The target is a STAS/SEC14 domain-containing protein from Cytophagales, and the sequence used here may be a single domain of it. Its binding site is formed mostly by helices and loops, with both hydrophobic and charged side chains.

Target sequence: MTEFEVLADTPKYSIKLNPEVPCLMIKWRGDMESESYRQALNDTIVWMKERQISKIINDDRKIKKGLAPKDQKWAMGDWLERALEAGYQSMAIIEERDFFKRFPATQLSAMTRMHFQGLVKIEYFSTVKAAEEWIKVA

The starting design is a 71-residue minibinder: MLAEIKKQLEELLAKVEASPKKFPEAITLVRQLLAHIEALEGEGNPDDDNPFVRRYSMFAFMLTTYWERNQ

Here is the predicted structure of the unmutated complex.
């Protein structure tokens, strides 16, 4: 299979289903705007329930303006609570290689482990391949 | 935004260090994040939409929330 099912494709993001893991694969593009961001994440809860998916690959490499603090708080509160009820377990986050030159993956992982305390597993990667390999066993 | 995040983390560090309960990993992570912020300031003081500024804001929120939950 050379192409995954496309669940959403908008100017701001795409969501694809990788049936081999299985997982949702989200790719963000451009400026992170509250309406499109929250719509995308709300849709992931629907698909996690309908397709019995617990894992997300989140590709941040094409983001230009980062997510506003209010949306960060919403995602870690309201969305996370509903996602956990839908079976959410883990996320692989893909960042550009230059990001890790400033902020090592080990420090990123330690901060997320401290915050989430085992409720979800979150790890950071510079390639899709590494993210896919990790998320299969996460 | 970067100056505000830095001030929030400096205040958080003082609280964590003064706590009778020990949080050595939290101290380490706050100090690491402060060092990243200081390095970014030295590079020309980026605006609030910079992806690093936004991520540092997120981690400051995460560390603060961790501290508040463990009082």
């Amino acid at each position: 299979m050379t192409e995954f099912e496309v669940l959403a494709d908008t100017p701001k993001y795409s969501i694809k289903l990788n049936p081999e893991v299985p997982c949702l694969m989200i790719k963000w593009r451009g400026d992170m705007e509250s309406e499109s961001y929250r719509q995308a994440l709300n849709d992931t809860i629907v698909w996690m329930k309908e397709r019995q998916i617990s894992k997300i690959i989140n590709d941040d490499r094409k983001i230009k303006k980062g997510l506003a603090p209010k949306d960060q708080k919403w995602a870690m509160g309201d969305w996370l609570e509903r996602a956990l009820e839908a079976g959410y377990q883990s996320m692989a986050i893909i960042e550009e290689r230059d990001f890790f030159k400033r902020f090592p993956a080990t420090q990123l992982s330690a901060m997320t482990r401290m915050h989430f305390q085992g409720l979800v597993k979150i790890e950071y990667f510079s390639t899709v391949k590494a993210a896919e390999e990790w998320i299969k066993v996460a | 935004m970067l100056a505000e995040i830095k001030k929030q983390l400096e205040e958080l560090l003082a609280k964590v260090e003064a706590s009778p309960k020990k949080f050595p990993e939290a101290i380490t992570l706050v100090r690491q994040l402060l060092a990243h912020i200081e390095a970014l300031e030295g590079e020309g003081n980026p605006d609030d939409d910079n992806p690093f500024v936004r991520r540092y804001s997120m981690f400051a929120f995460m560390l603060t929330t961790y501290w508040e939950r463990n009082q």

The binder meets the site mainly through its second and third helices. All structures and outcomes here are predicted by computation, and none is measured.

With M1V, H36K and N70D, the binder likely ranks far below the starting design. No reliable complex emerges, so only the old contacts can be read. Binder Met1 rests on target Pro69, and binder Asn70 grazes target Gln117. His36, in helix 2, lies against target Phe103 and hydrogen-bonds to Gln107 and the Arg102 backbone. A lysine so near an arginine may be repelled, but the changes cannot be separated.

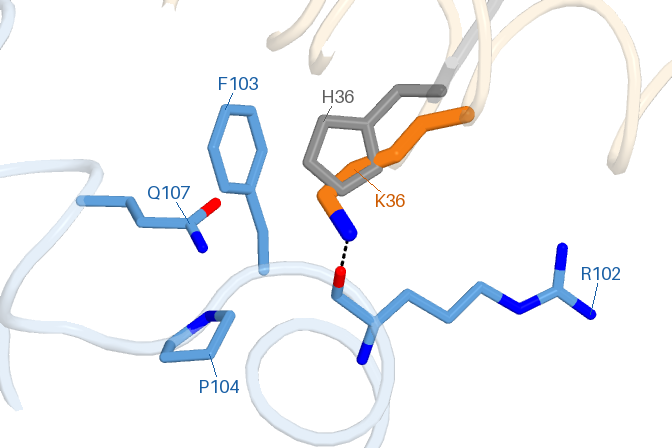
H36K beside target Arg102, Phe103 and Gln107, with the old side chain gray, the new one orange and the target's residues blue. These views use one predicted model apiece and draw its polar contacts as dashes; the text counts only contacts that most of the models share.

When H36Q, F61A and L63G are introduced, the predicted complex is far weaker than the starting one, and its geometry is again uncertain. Alanine removes the binder ring that lies against target Lys73 and Met76. Glycine replaces a leucine that only brushes target Met114, but it may destabilize helix 3. The effect of Gln36 cannot be told apart from these.

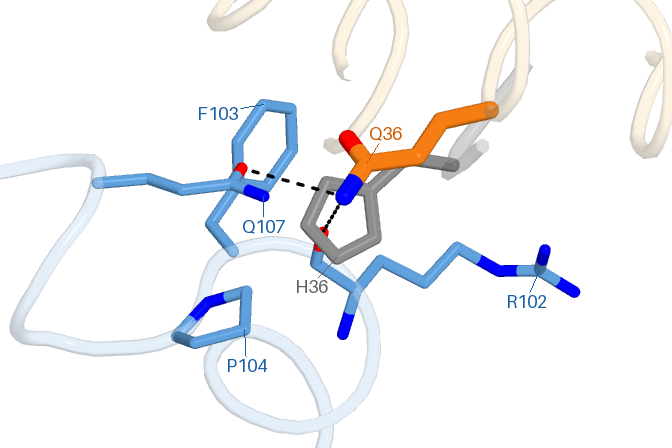
H36Q near target Arg102, Phe103 and Gln107.

R54K alone weakens predicted affinity for the target. In helix 3, binder Arg54 lies along target Gly66 and Ala68 while its backbone hydrogen-bonds to Gln72. Lysine keeps only the Gly66 contact, and binder Met62 loses target Phe116. The charge is unchanged, so the fit against this loop probably matters more than a positive charge.

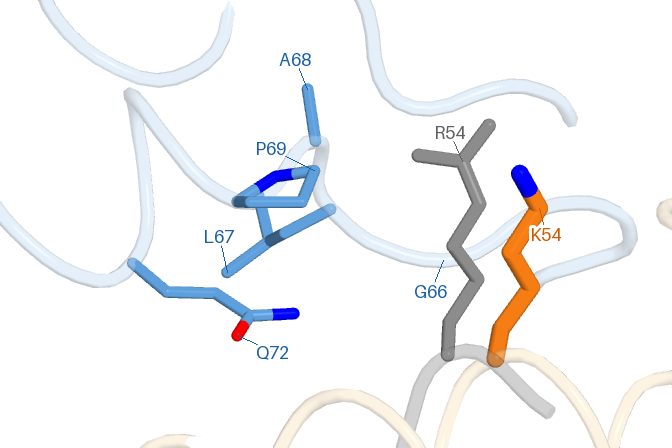
R54K beside target Gly66 through Pro69 and Gln72.

If L29F, R54K and Y66S are made, the binder is expected to bind far worse, and the model cannot place it reliably. Binder Leu29 sits against target Ala110, Met111 and Met114, and binder Tyr66 also covers Met114. A rigid ring and a small serine may both disturb this hydrophobic patch, adding to a change already unfavorable by itself.

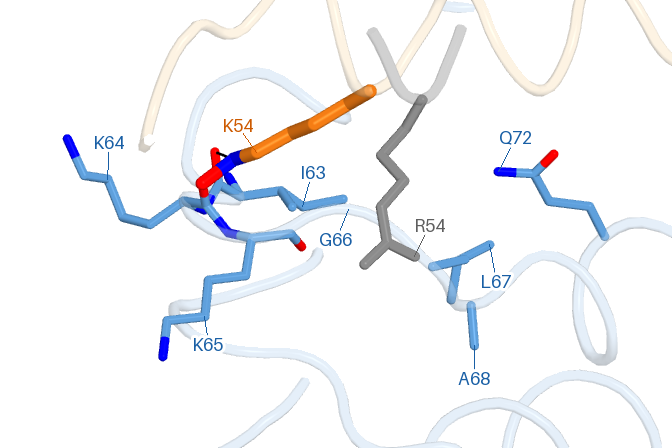
R54K with target Ile63 through Ala68 and Gln72.

On combining E25F, L33W and H36M, predicted binding drops sharply, with no dependable structure for the complex. All are in helix 2, where Glu25 skims target Ala110 and Met114 and Leu33 touches Phe103. Tryptophan may crowd that contact, and methionine cannot replace the side-chain hydrogen bonds of His36.

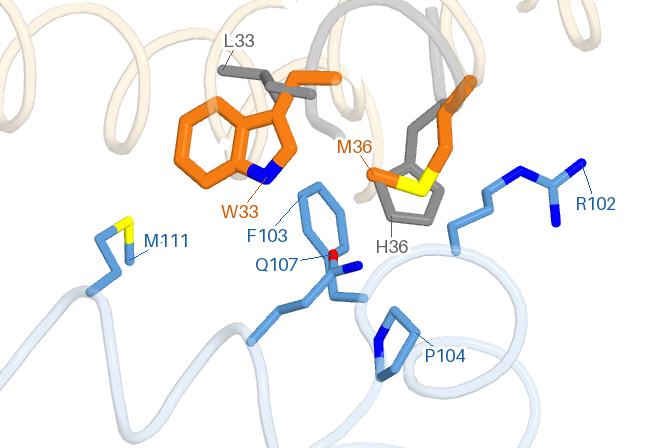
H36M and L33W near target Arg102, Phe103, Gln107 and Met111.

With F52N, R55K and F61Y, all in helix 3, the binder likely ranks above the starting design. Asn52 keeps contact with target Phe99 but leaves Arg102. Lys55 retains the salt bridge to target Glu95 and the contact with Phe99, though not the bridge to Asp60. Tyr61 covers target Lys73 and Met76 as phenylalanine does.

Nearby, binder Asp49 gains a backbone hydrogen bond with target Gly66, and binder Pro51 meets target Ile63 and Lys64, while binder Thr65 loses target His115. A closer fit to the loop may explain the gain, though no single change can be credited. All three carry forward into the best design so far.

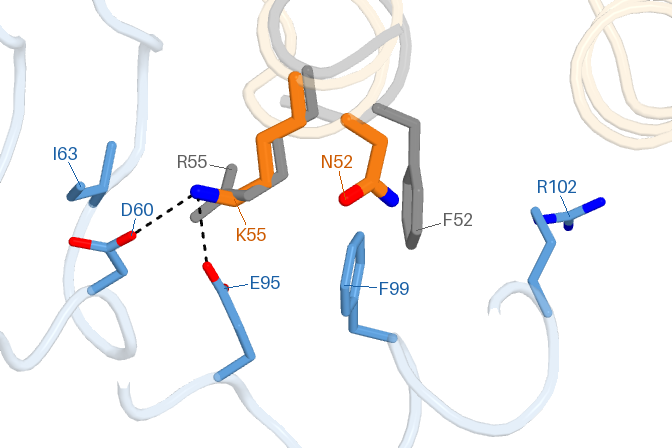
R55K and F52N with target Asp60, Glu95, Phe99 and Arg102.

When M1F, E25L and E43N are introduced, the modelled complex is weaker than that of the best design so far. Binder Phe1 makes fuller contact with target Pro69, and Leu25 touches Met114 as glutamate does. However, Asn43 loses the salt bridge to target Arg102, and binder Leu33 and His36 both leave Phe103. The missing charge pair may loosen helix 2, despite new contacts from helix 3.

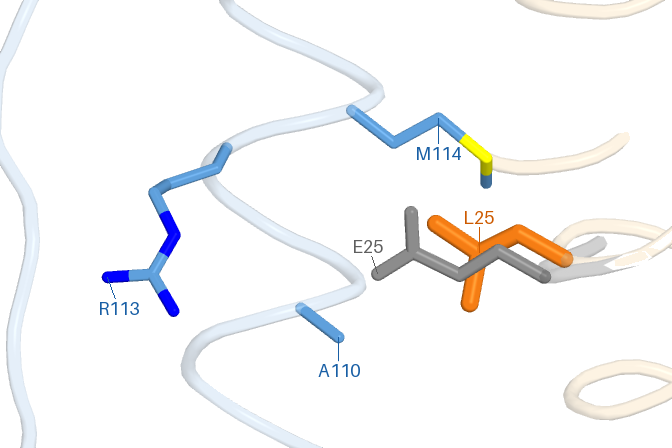
E25L near target Ala110, Arg113 and Met114.

Together, Q32N, K55A and R69K lower predicted affinity. Binder Asn32 still touches target Gln107. Ala55 touches Phe103 but gives up Phe99 and the Glu95 salt bridge, and binder Lys69 loses arginine's hydrogen bond to the target His115 backbone. Losing polar anchors near both ends of helix 3 is a plausible cause.

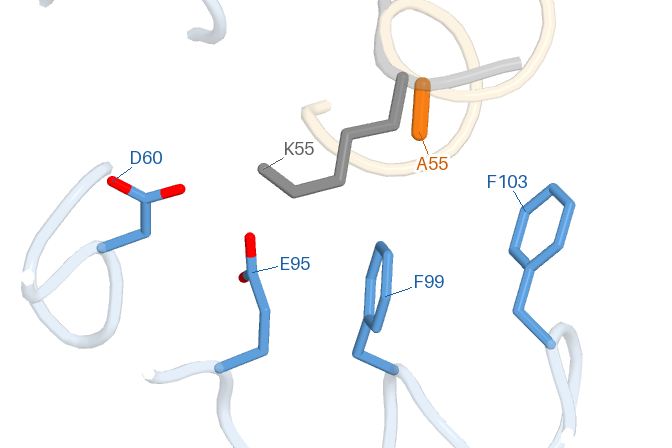
K55A with target Asp60, Glu95, Phe99 and Phe103.

If L40F is made, the binder is expected to bind about equally well. The ring in helix 2 lies against target Arg102, which leucine hardly reaches, and binder Leu63 picks up target Met111. The added contact brings no clear benefit, and the change is not kept.

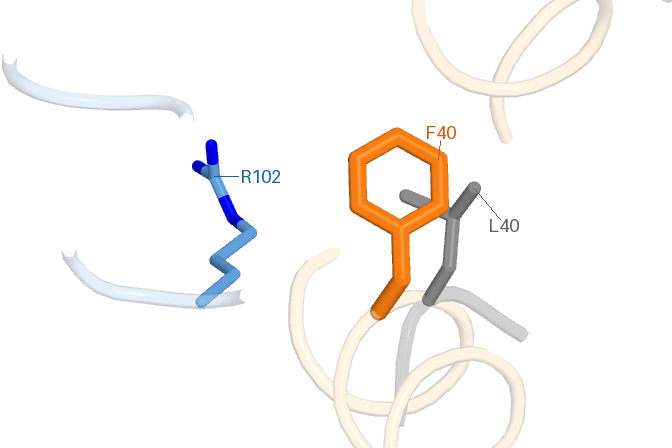
L40F beside target Arg102.

On making H36Q alone, predicted binding goes up. Glutamine keeps the hydrogen bond to the target Arg102 backbone and rests against that residue, while giving up Phe103 and Gln107. Further along helix 2, Glu25 gains target Ala110 and a salt bridge to Arg113, and Leu29 reaches Gln107, although helix 3 sheds some contacts.

A flexible, neutral amide may let helix 2 settle better, and Gln36 joins the best design so far. Its earlier poor showing probably owes more to F61A or L63G, though the surrounding sequence also differs.

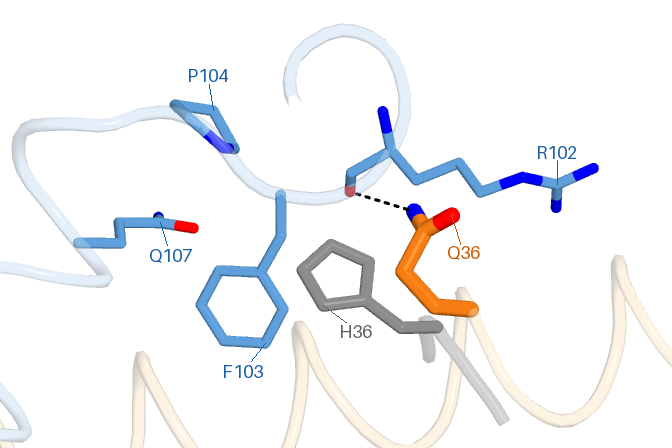
H36Q with target Arg102, Phe103 and Gln107.

With L29F, P51R and K55F, the binder likely ranks far below the best design so far. Binder Phe29 keeps target Met111 and Met114 but loses Gln107 and Ala110. Arg51 forms a salt bridge with target Glu96 at the expense of Ile63 and Lys65. Phe55 touches target Phe99 and Phe103 but leaves Glu95 without this charged partner, which the extra aromatic contact apparently does not offset.

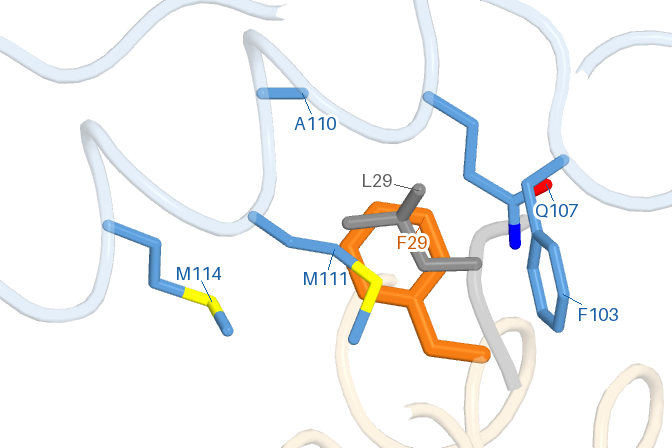
L29F against target Gln107, Ala110, Met111 and Met114.

When Q32R, A39L and Y61P are introduced, the computed complex is much weaker. Binder Arg32 keeps glutamine's contacts and adds a hydrogen bond to target Gln107, while Leu39, like alanine, only grazes Arg102. Pro61 loses target Lys73 and Met76. Proline is the likeliest cause, since it also removes a backbone hydrogen-bond donor from the middle of helix 3.

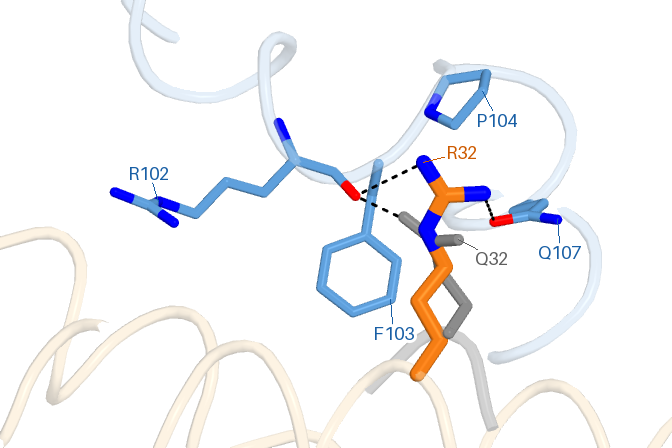
Q32R near target Arg102, Phe103 and Gln107.

A39M leaves predicted affinity about as it is. Binder Ala39 is at the fringe of the site near target Arg102, and methionine finds no lasting contact, which suggests little to gain here. Binder Met62 picks up target Met76 and a hydrogen bond to His115 without a clear effect. The change is not kept.

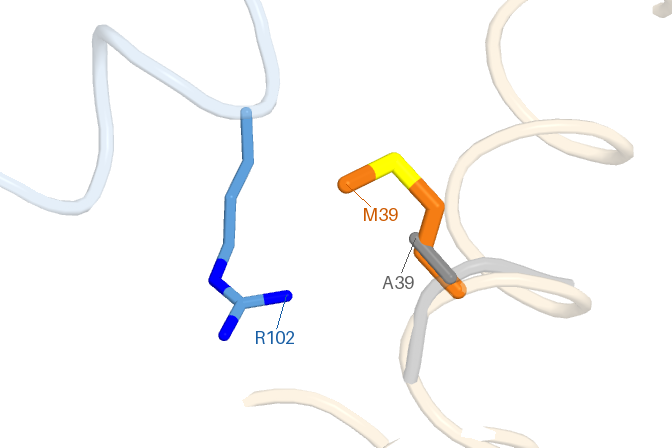
A39M near target Arg102.

If V30I, R54S and Y56F are made, the binder is expected to bind better. Position 30 has no steady target contact either way. Binder Ser54 covers less of the loop than arginine, but keeps Gly66 and the hydrogen bonds to the Leu67 backbone and Gln72, and adds a side-chain bond to Gln72. Binder Phe56 lies against target Arg102 and Phe103, where tyrosine only skims Arg102.

Binder Gln36 also gains a hydrogen bond to target Gln107. A compact polar residue at the loop and a better-seated ring may both help, but neither is tested alone. All three changes enter the best design so far.

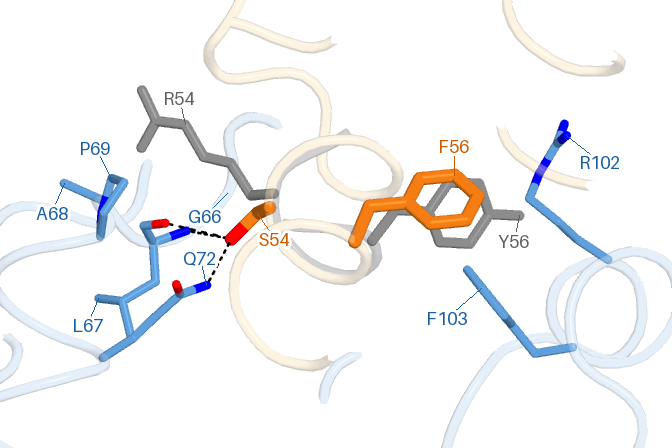
R54S and Y56F with target Gly66, Leu67, Gln72, Arg102 and Phe103.

On combining P51E, S54N and K55Y, predicted binding goes down. Binder Glu51 leaves target Lys64 and brings a negative charge close to Glu95. Asn54 hydrogen-bonds to the target Gly66 backbone but loses serine's bond to Leu67 and its side-chain bond to Gln72. Tyr55 keeps the aromatic contacts, but offers only a hydrogen bond to Glu95 where lysine now bridges both Asp60 and Glu95. Poorer charge matching is a likely explanation, and binder Glu43 also loses target Arg102.

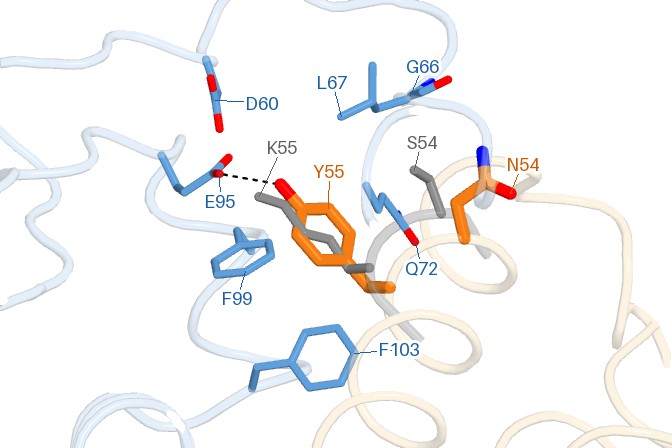
K55Y and S54N with target Asp60, Gly66, Leu67, Gln72 and Glu95.

With A26L, the binder likely ranks above the best design so far. Both side chains touch target Met114 from helix 2, but the larger leucine can presumably bury more of that hydrophobic residue. Binder Gln36 also gains target Phe103, Pro51 regains Ile63, and Met58 settles against Gln72. The change is kept.

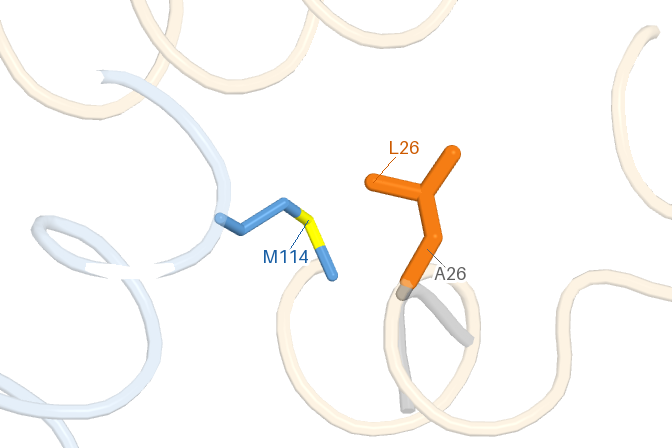
A26L beside target Met114.

The best design overall carries A26L, V30I, H36Q, F52N, R54S, R55K, Y56F and F61Y. It is predicted to bind far better than the starting design, with a confidently modelled interface.

Final sequence: MLAEIKKQLEELLAKVEASPKKFPELITLIRQLLAQIEALEGEGNPDDDNPNVSKFSMFAYMLTTYWERNQ

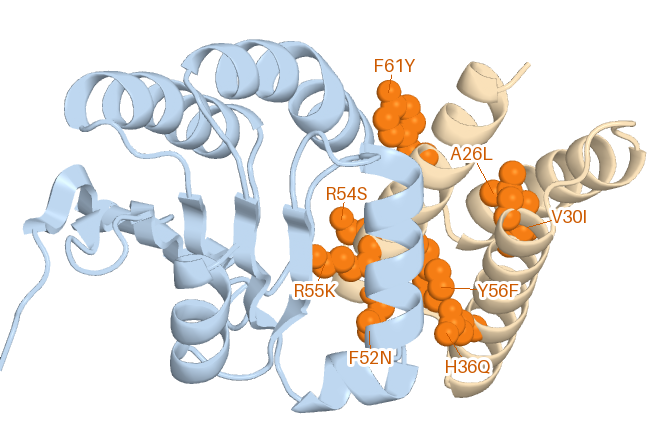
The whole final complex, with the target pale blue, the binder pale orange and the side chains that differ from the start shown as orange spheres.

The predictions favor a hydrophobic center. Binder Leu26, Leu29, Leu33 and Tyr66 cover the patch around target Met111 and Met114, and binder Phe56 and Phe59 meet target Phe103. Binder Met58, Met62 and an aromatic ring at 61 cover target Met76. Several of these positions are never varied, so their roles rest on modelled contacts alone.

Around that center, the favored polar residues are a positive side chain at binder position 55 for target Asp60 and Glu95, Glu43 for target Arg102, and Asp49 for target Lys65. Neutral Gln36 suits the Arg102 backbone and Gln107. Pro51 and a small hydroxyl side chain at 54 fit the target loop leading to Gln72, and binder Arg69 holds the His115 backbone. Apart from Leu26 and Gln36, the retained changes are supported only in combination.

The predictions argue against lysine at binder position 54 and, from combined changes only, against an uncharged residue at 55, an acid at 51, loss of the acid at 43, bulky rings at 29 or 33, loss of the ring at 61, and proline or glycine in the middle of helix 3. Larger side chains at 39 and 40 bring no clear predicted gain.